Reshaping a helical minibinder against ferredoxin

The starting design is a 63-residue minibinder with three helices, set against a bacterial ferredoxin. Its third helix supplies most of the contacts, with the first two helping out. Every structure and binding effect here is computed, and none is measured.

The target sequence: MAFVVTDNCIKCKYTDCVEVCPVDCFHEGPNFLAIDPDECIDCTLCEPECPAKAIYPEDDVPAGQEAFVALNAELAKGWPVLTERKDAPADAAEWDGKPGKLPLLQR

The starting binder: NLLKEVERIMKNIMEEIFENFMKEKGFENPREATKYSKAREEMLEIVKEMRRMLRMVRKIFAQ

Predicted complex (target, then binder):
Amino acid sequence: MAFVVTDNCIKCKYTDCVEVCPVDCFHEGPNFLAIDPDECIDCTLCEPECPAKAIYPEDDVPAGQEAFVALNAELAKGWPVLTERKDAPADAAEWDGKPGKLPLLQR
Amino acid sequence: NLLKEVERIMKNIMEEIFENFMKEKGFENPREATKYSKAREEMLEIVKEMRRMLRMVRKIFAQ
Repeated sequence: MAFVVTDNCIKCKYTDCVEVCPVDCFHEGPNFLAIDPDECIDCTLCEPECPAKAIYPEDDVPAGQEAFVALNAELAKGWPVLTERKDAPADAAEWDGKPGKLPLLQR
Repeated sequence: NLLKEVERIMKNIMEEIFENFMKEKGFENPREATKYSKAREEMLEIVKEMRRMLRMVRKIFAQ
């Protein structure tokens, strides 16, 4: 079983989670991070590290966000791995907490 | 590529280290263990050391 990056990460992309991942399973897109479920070892360390609180176990994603399970798996296959933390976008705080950001996802 | 193979091996080693940690402490899985702040801190120290080693390996291959 794996962890999943969900809606609030979109346009926030704080990347704090990357620094505690022992297997580097986070893959970086333009405005989102995706976890590769085949690489994740279910260690749970990333969940409390996300300032946006966007990371959940795949069996506990917020209601209405179940599509992120498949989306993480799909995107992680095409996106490069991110191995070190980087600065969030300048406007991340303006987007943090806004619902329904999936239409804003950049591939 | 040799770097990618070393990284894969180190990731497998990390998984074994966590499995042994769970067995040694009597936890069934990491989700159970991280409910306890001391166990979570020990896991984070293990991760910190592994990531330090991984960064060192990457630096060597960059030369």

Binder M14, F18, M43, L44 and V47 cover a hydrophobic patch made of target V20, P22, I41, C43 and L45, while the binder's arginines reach the acidic residues around it. Each mutant is built on the best design so far, the incumbent, and compared with it.

Does binding survive R31I+R51L+R55Y intact? Binder R31 pairs with target D59, and R55 with target E19 and E84. Binder R51 bridges to target E19 and D24 and hydrogen-bonds to the backbone of V18, E19, C21 and T83. No, predicted binding weakens sharply, and the mutant has no reliable placement. Losing three positive charges against an acidic surface is a plausible cause.

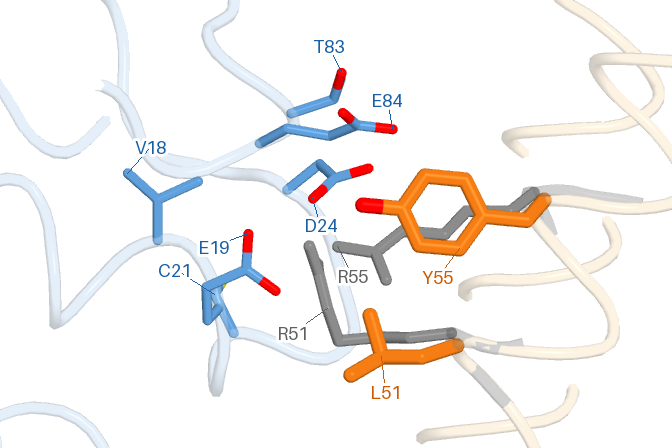
R51L and R55Y, overlaid on the earlier pose near target E19, D24 and E84, with old side chains gray, new ones orange and target residues blue. Only one of the repeated predictions is pictured each time, with dashes for its possible hydrogen bonds; the discussion ignores those that don't recur across predictions.

How does K11R+F18Y+R51M rate as a modification? Binder K11 hydrogen-bonds to the backbone of target V23, F18 rests on target I41 and C43, and R51 holds its polar network. Very harmful, by prediction, and the docking becomes uncertain. Methionine has much of arginine's reach but cannot donate hydrogen bonds, which may matter most.

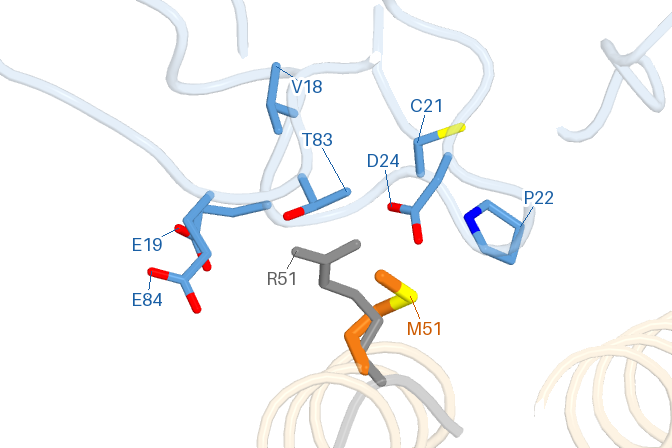
R51M among target V18, E19, C21 and D24.

Imagine a binder differing only by E15I+R40K+R51Y: how would its affinity compare? Besides R51, this replaces binder E15, which lies against target I41, and R40, which bonds to the backbone of target L45, touches P48 and pairs with E49. Predicted affinity is far lower, with no settled binding mode. Two arginine networks are disturbed together, so either could be responsible.

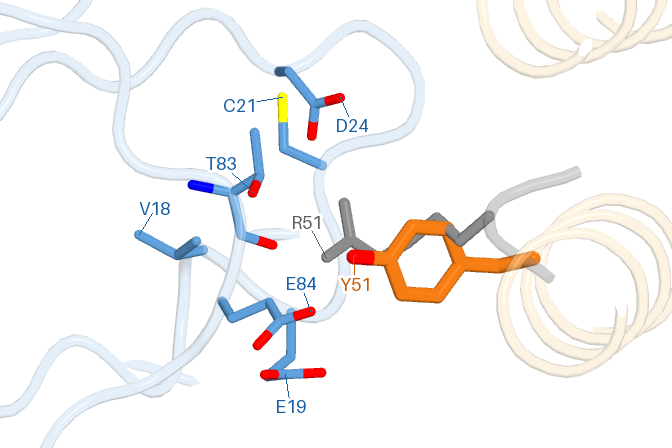
R51Y beside target E19, D24 and T83.

Would L44F+R51Y+R58M help or hurt? Binder L44 sits on target V20 and L45, while R51 and R58 both pair with target D24. It is predicted to hurt badly, leaving no dependable model of the complex. Target D24 loses its positive partners, and tyrosine probably cannot reproduce arginine's backbone bonds.

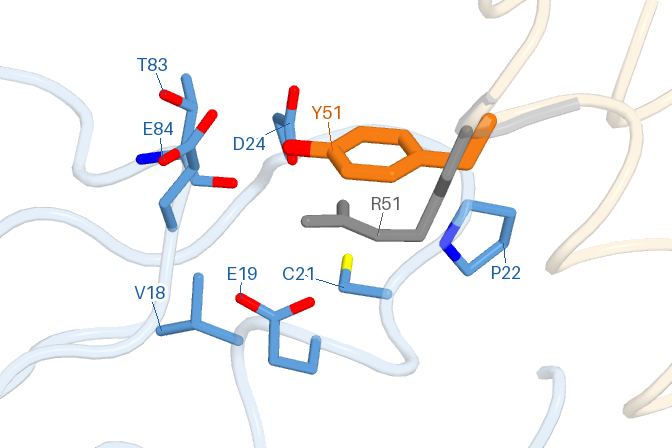
R51Y, overlaid on the earlier pose near target C21, D24 and T83.

Does binding hold up under R40K+V47I+R55Q? Binder V47 nestles among target V20, P22 and L45, while R40 and R55 pair with target glutamates. No, it falls steeply in the prediction, again without a trustworthy pose. Even with R51 kept, these mild-looking changes may crowd the patch or loosen the salt bridges around it.

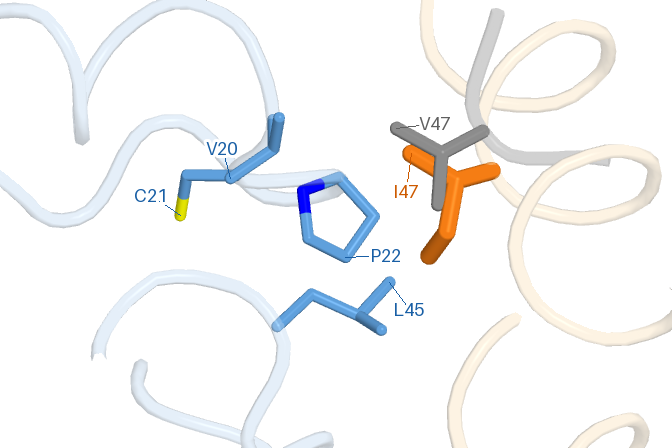
V47I next to target V20, P22 and L45.

What is the verdict on M50F? Binder M50, in the third helix, only grazes target P22. Beneficial, by prediction, and this mutant becomes the incumbent. Phenylalanine also just grazes P22, and binder P30 loses touch with target C43, so the contacts do not explain the gain.

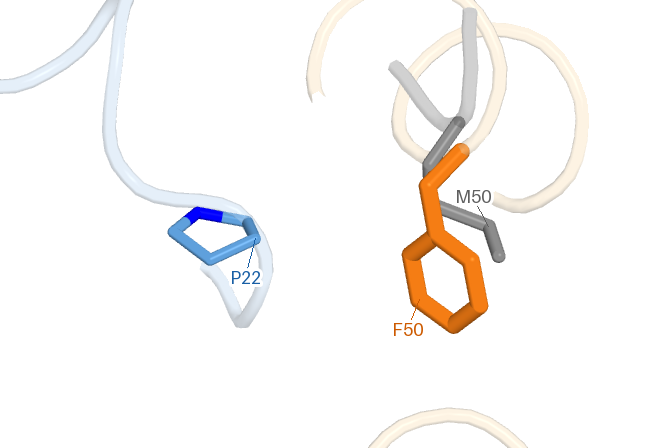
M50F near target P22.

How would affinity compare with R31Y+T34F+L54K? In the incumbent, binder R31 touches target T44 and P57 and pairs with E47 and D60. Binder T34 meets target L45, and L54 skims target P22 and D24. Predicted affinity is much higher, and all three changes carry forward.

Binder Y31 lies against target M1, F3, D42 and T44 and hydrogen-bonds to D42, while F34 covers target L45. Binder K54 bonds to the backbone of target P22 and pairs with D24, and binder K35 now reaches target E47 and P48. More hydrophobic cover and a well-placed charge could both contribute, though their shares cannot be separated.

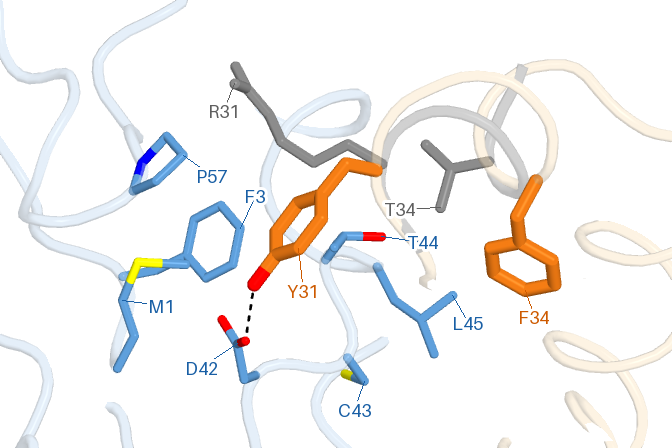
R31Y and T34F with target M1, F3, D42, T44 and L45.

Would R51L alone help or hurt? Binder R51 still bonds to the backbone of target V18, E19, C21 and T83, and now pairs with D24 and E84. It hurts greatly in the model. Leucine manages only a nonpolar contact with target V20. Backbone carbonyls and carboxylates converge here, so the site seems to need a positive hydrogen-bond donor, consistent with the earlier losses involving this position.

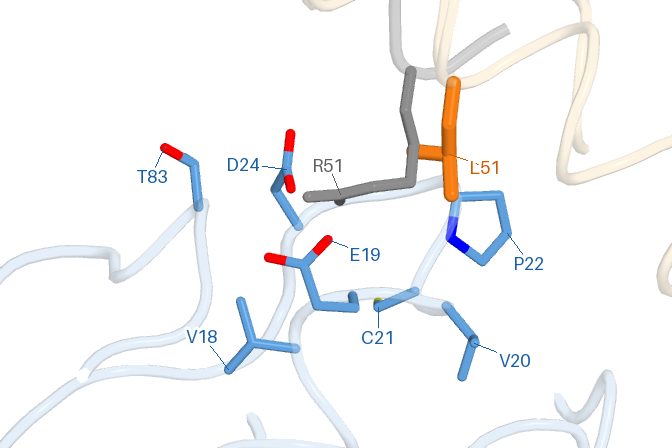
R51L among target V18, E19, V20, C21 and D24.

Does binding come through F34I intact? Binder F34, in the second helix, covers target L45. No, predicted binding weakens. Isoleucine touches target T44 instead, and binder Y31 trades its hold on target D42 for a hydrogen bond to E47. The shorter, branched side chain probably seats this helix less well than the ring does.

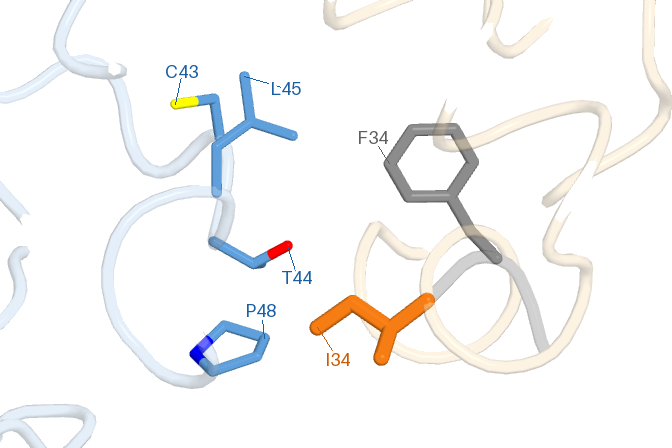
F34I beside target T44 and L45.

How should E15M+P30H+F50I be rated? Binder E15 touches target I41, P30 in the loop contacts and backbone-bonds to target T44, and F50 brushes target P22. Neutral, by prediction, so the incumbent stays. Binder M15 keeps the I41 contact and M14 joins it, I50 still brushes P22, and H30 makes no lasting contact. Gains may offset losses, which include binder Y31's contacts with target F3 and D42.

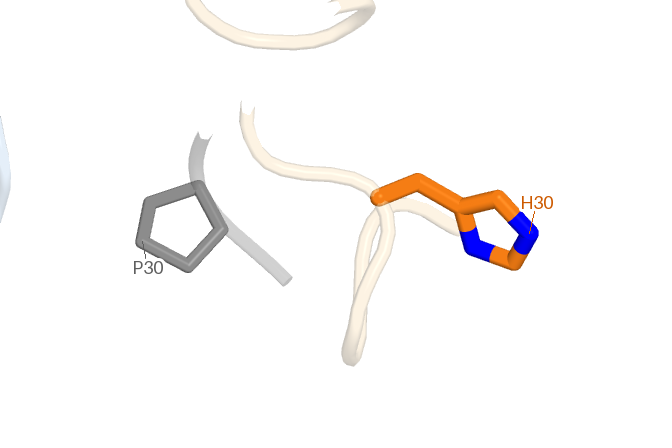
P30H, with the old binder overlaid on the new pose and no target residue close enough to draw.

Where would affinity stand with R40N+M43K+K54R? Binder R40 engages target L45, P48 and E49, M43 rests on target L45, and K54 holds target P22 and D24. Far lower, the prediction says, with no credible docking. Asparagine lacks arginine's reach and charge, and lysine puts a charge against a hydrophobic spot, so K54R need not be the cause.

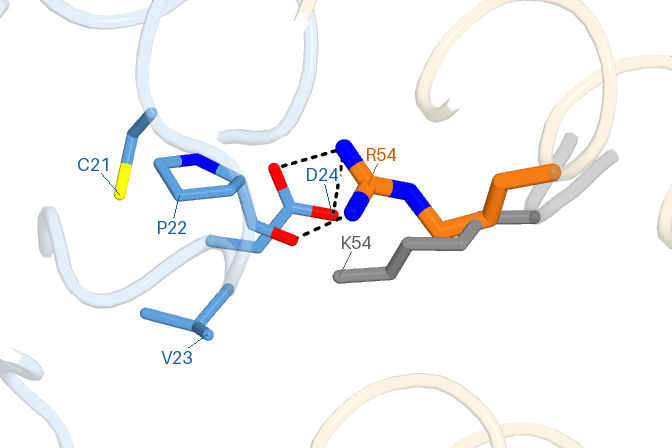
K54R near target P22 and D24.

Would M14I+M43W+R58T help or hurt the interaction? Binder M14 touches target P22, M43 touches target L45, and R58 pairs with target D24 while leaning on T83. It is expected to hurt. Binder I14 keeps P22 and W43 spreads across target P22, C43 and L45, but T58 falls out of contact. Binder K11 also loses target D38 and I41. The wider hydrophobic cover apparently does not repay these losses.

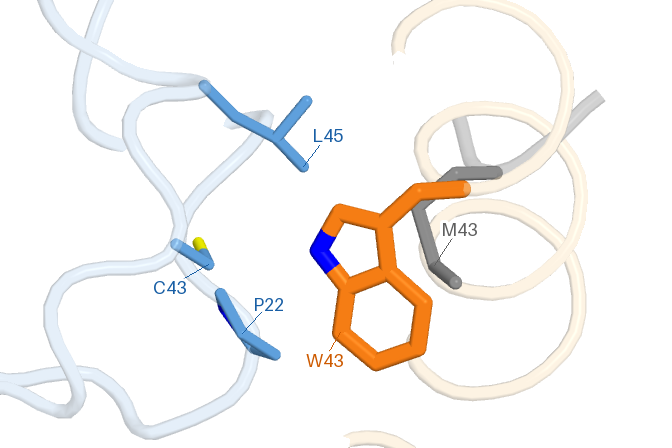
M43W against target P22, C43 and L45.

Does binding withstand M14L+R40Q+R58E? Binder M14 lies on target P22, while R40 and R58 form salt bridges to target E49 and D24, respectively. No, the computed drop is large. Binder L14 adds target I41, but Q40 hardly reaches target L45 and P48, and E58 sets a negative charge beside target D24. Lost salt bridges and added repulsion are the likely reasons.

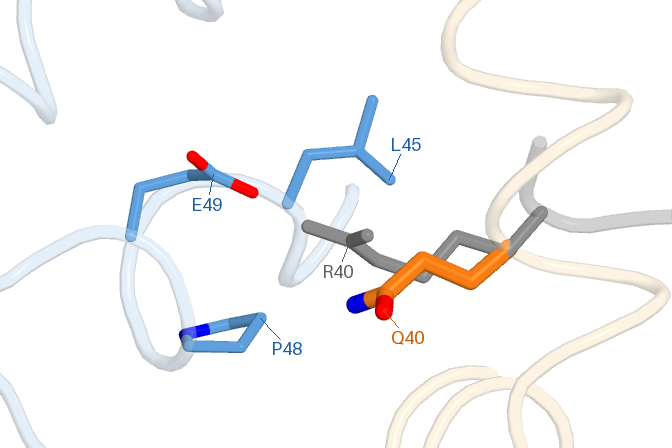
R40Q near target L45, P48 and E49.

How does K35F+R40E+L44F fare as a modification? Binder K35 and R40 pair with target E47 and E49, respectively, and flank P48, while L44 sits on target V20 and L45. Strongly harmful, by prediction. Binder F44 keeps leucine's partners and adds target E49, but F35 has no stable contact and E40 scarcely meets the target. This acidic helix probably disfavors a binder face turned from positive to negative.

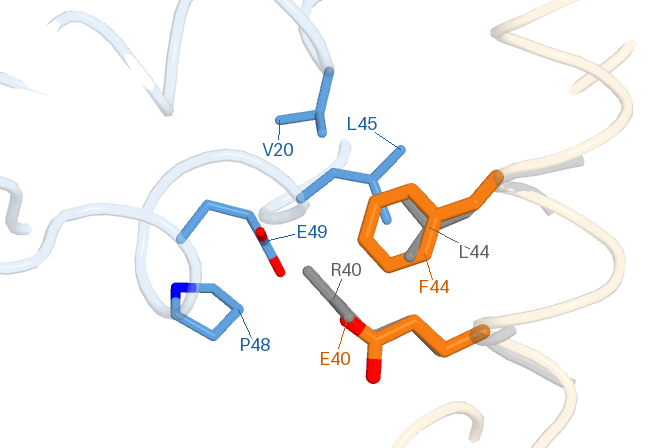
L44F and R40E with target V20, L45, P48 and E49.

Picture the incumbent with P30D+Y31K+R51K: how would its affinity compare? Binder P30 holds target T44, Y31 spans target M1, F3, D42 and T44, and R51 sits in its polar site. Predicted affinity is higher, making this the new incumbent.

Binder D30 has no persistent contact, but K31 pairs with target D42, bonds to its backbone and still touches T44. Binder K51 keeps the backbone bonds to target V18, C21 and T83 and the bridge to D24. Lysine seems to preserve the chemistry that leucine lacks, and the new D42 pairing may supply the gain, though no change is isolated.

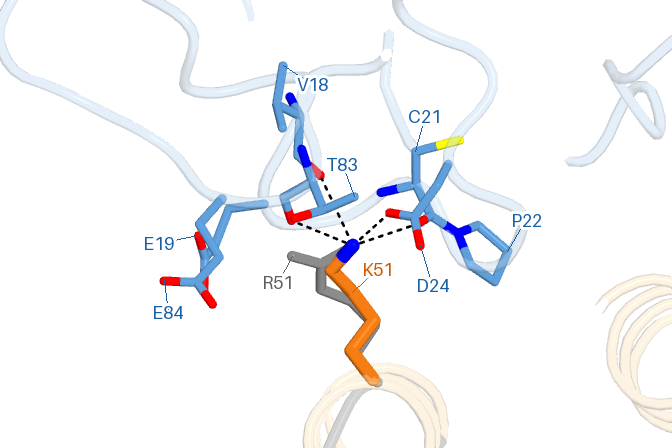
R51K among target V18, C21, D24 and T83.

Would K35Y+L44I+R55H be a help or a hindrance? Binder K35 pairs with target E47, L44 touches target V20 and L45, and R55 pairs with target E84. A major hindrance, as modelled. Binder Y35 rests on target E47 and P48 without a salt bridge, I44 keeps only V20, and H55 is marginal at E84. Both charge pairing and hydrophobic fit appear to suffer.

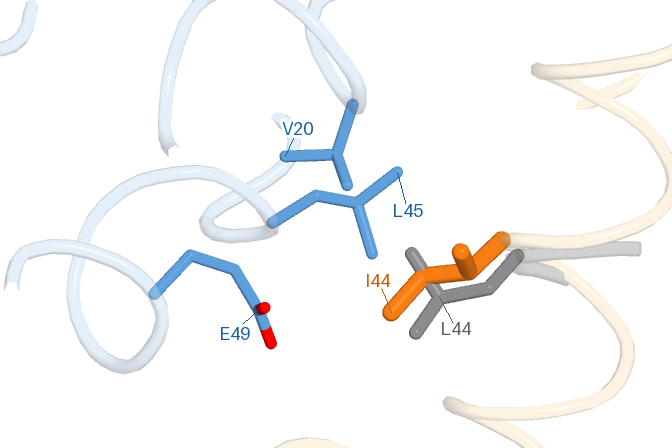
L44I beside target V20, L45 and E49.

Does binding survive F50A intact? Binder F50 makes only glancing contact with target P22. No, it is predicted to weaken. Alanine loses that contact, and binder K11 slips off target I41. Since phenylalanine beats methionine and isoleucine is tolerated alongside other changes, hydrophobic bulk here may support the binder's own shape, something the interface contacts cannot confirm.

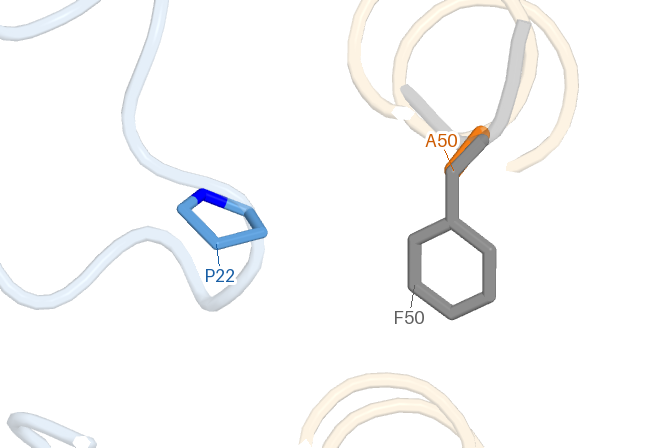
F50A near target P22.

The best design overall carries P30D+R31K+T34F+M50F+R51K+L54K. Its predicted binding is far better than the start's, and its interface is modelled with confidence.

Its sequence: NLLKEVERIMKNIMEEIFENFMKEKGFENDKEAFKYSKAREEMLEIVKEFKRMKRMVRKIFAQ

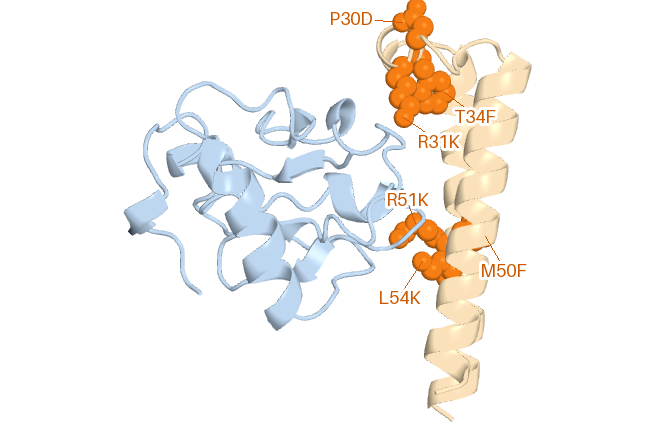
The final complex, with the target pale blue, the binder pale orange and side chains that differ from the start as orange spheres.

The predictions favor a hydrophobic center ringed by positive charge. Binder M14, F18, F34, M43, L44 and V47 cover target V20, P22, C43 and L45, with K11 and E15 lying against target I41. Phenylalanine is preferred over isoleucine at binder position 34, and over methionine or alanine at 50.

Around that center, the clearest preference is lysine or arginine at binder position 51, donating hydrogen bonds to the target backbone and pairing with D24. Binder K54 and R58 also meet target D24, while K31 meets target D42, K35 meets E47, R40 meets E49 and R55 meets E84. Every mutant that replaces binder K35, R40, R55 or R58 fares worse, although always alongside other changes. The predictions argue against a nonpolar residue at 51, against acidic residues facing the target's carboxylates, and against giving up the salt bridges along the third helix for extra hydrophobic contact.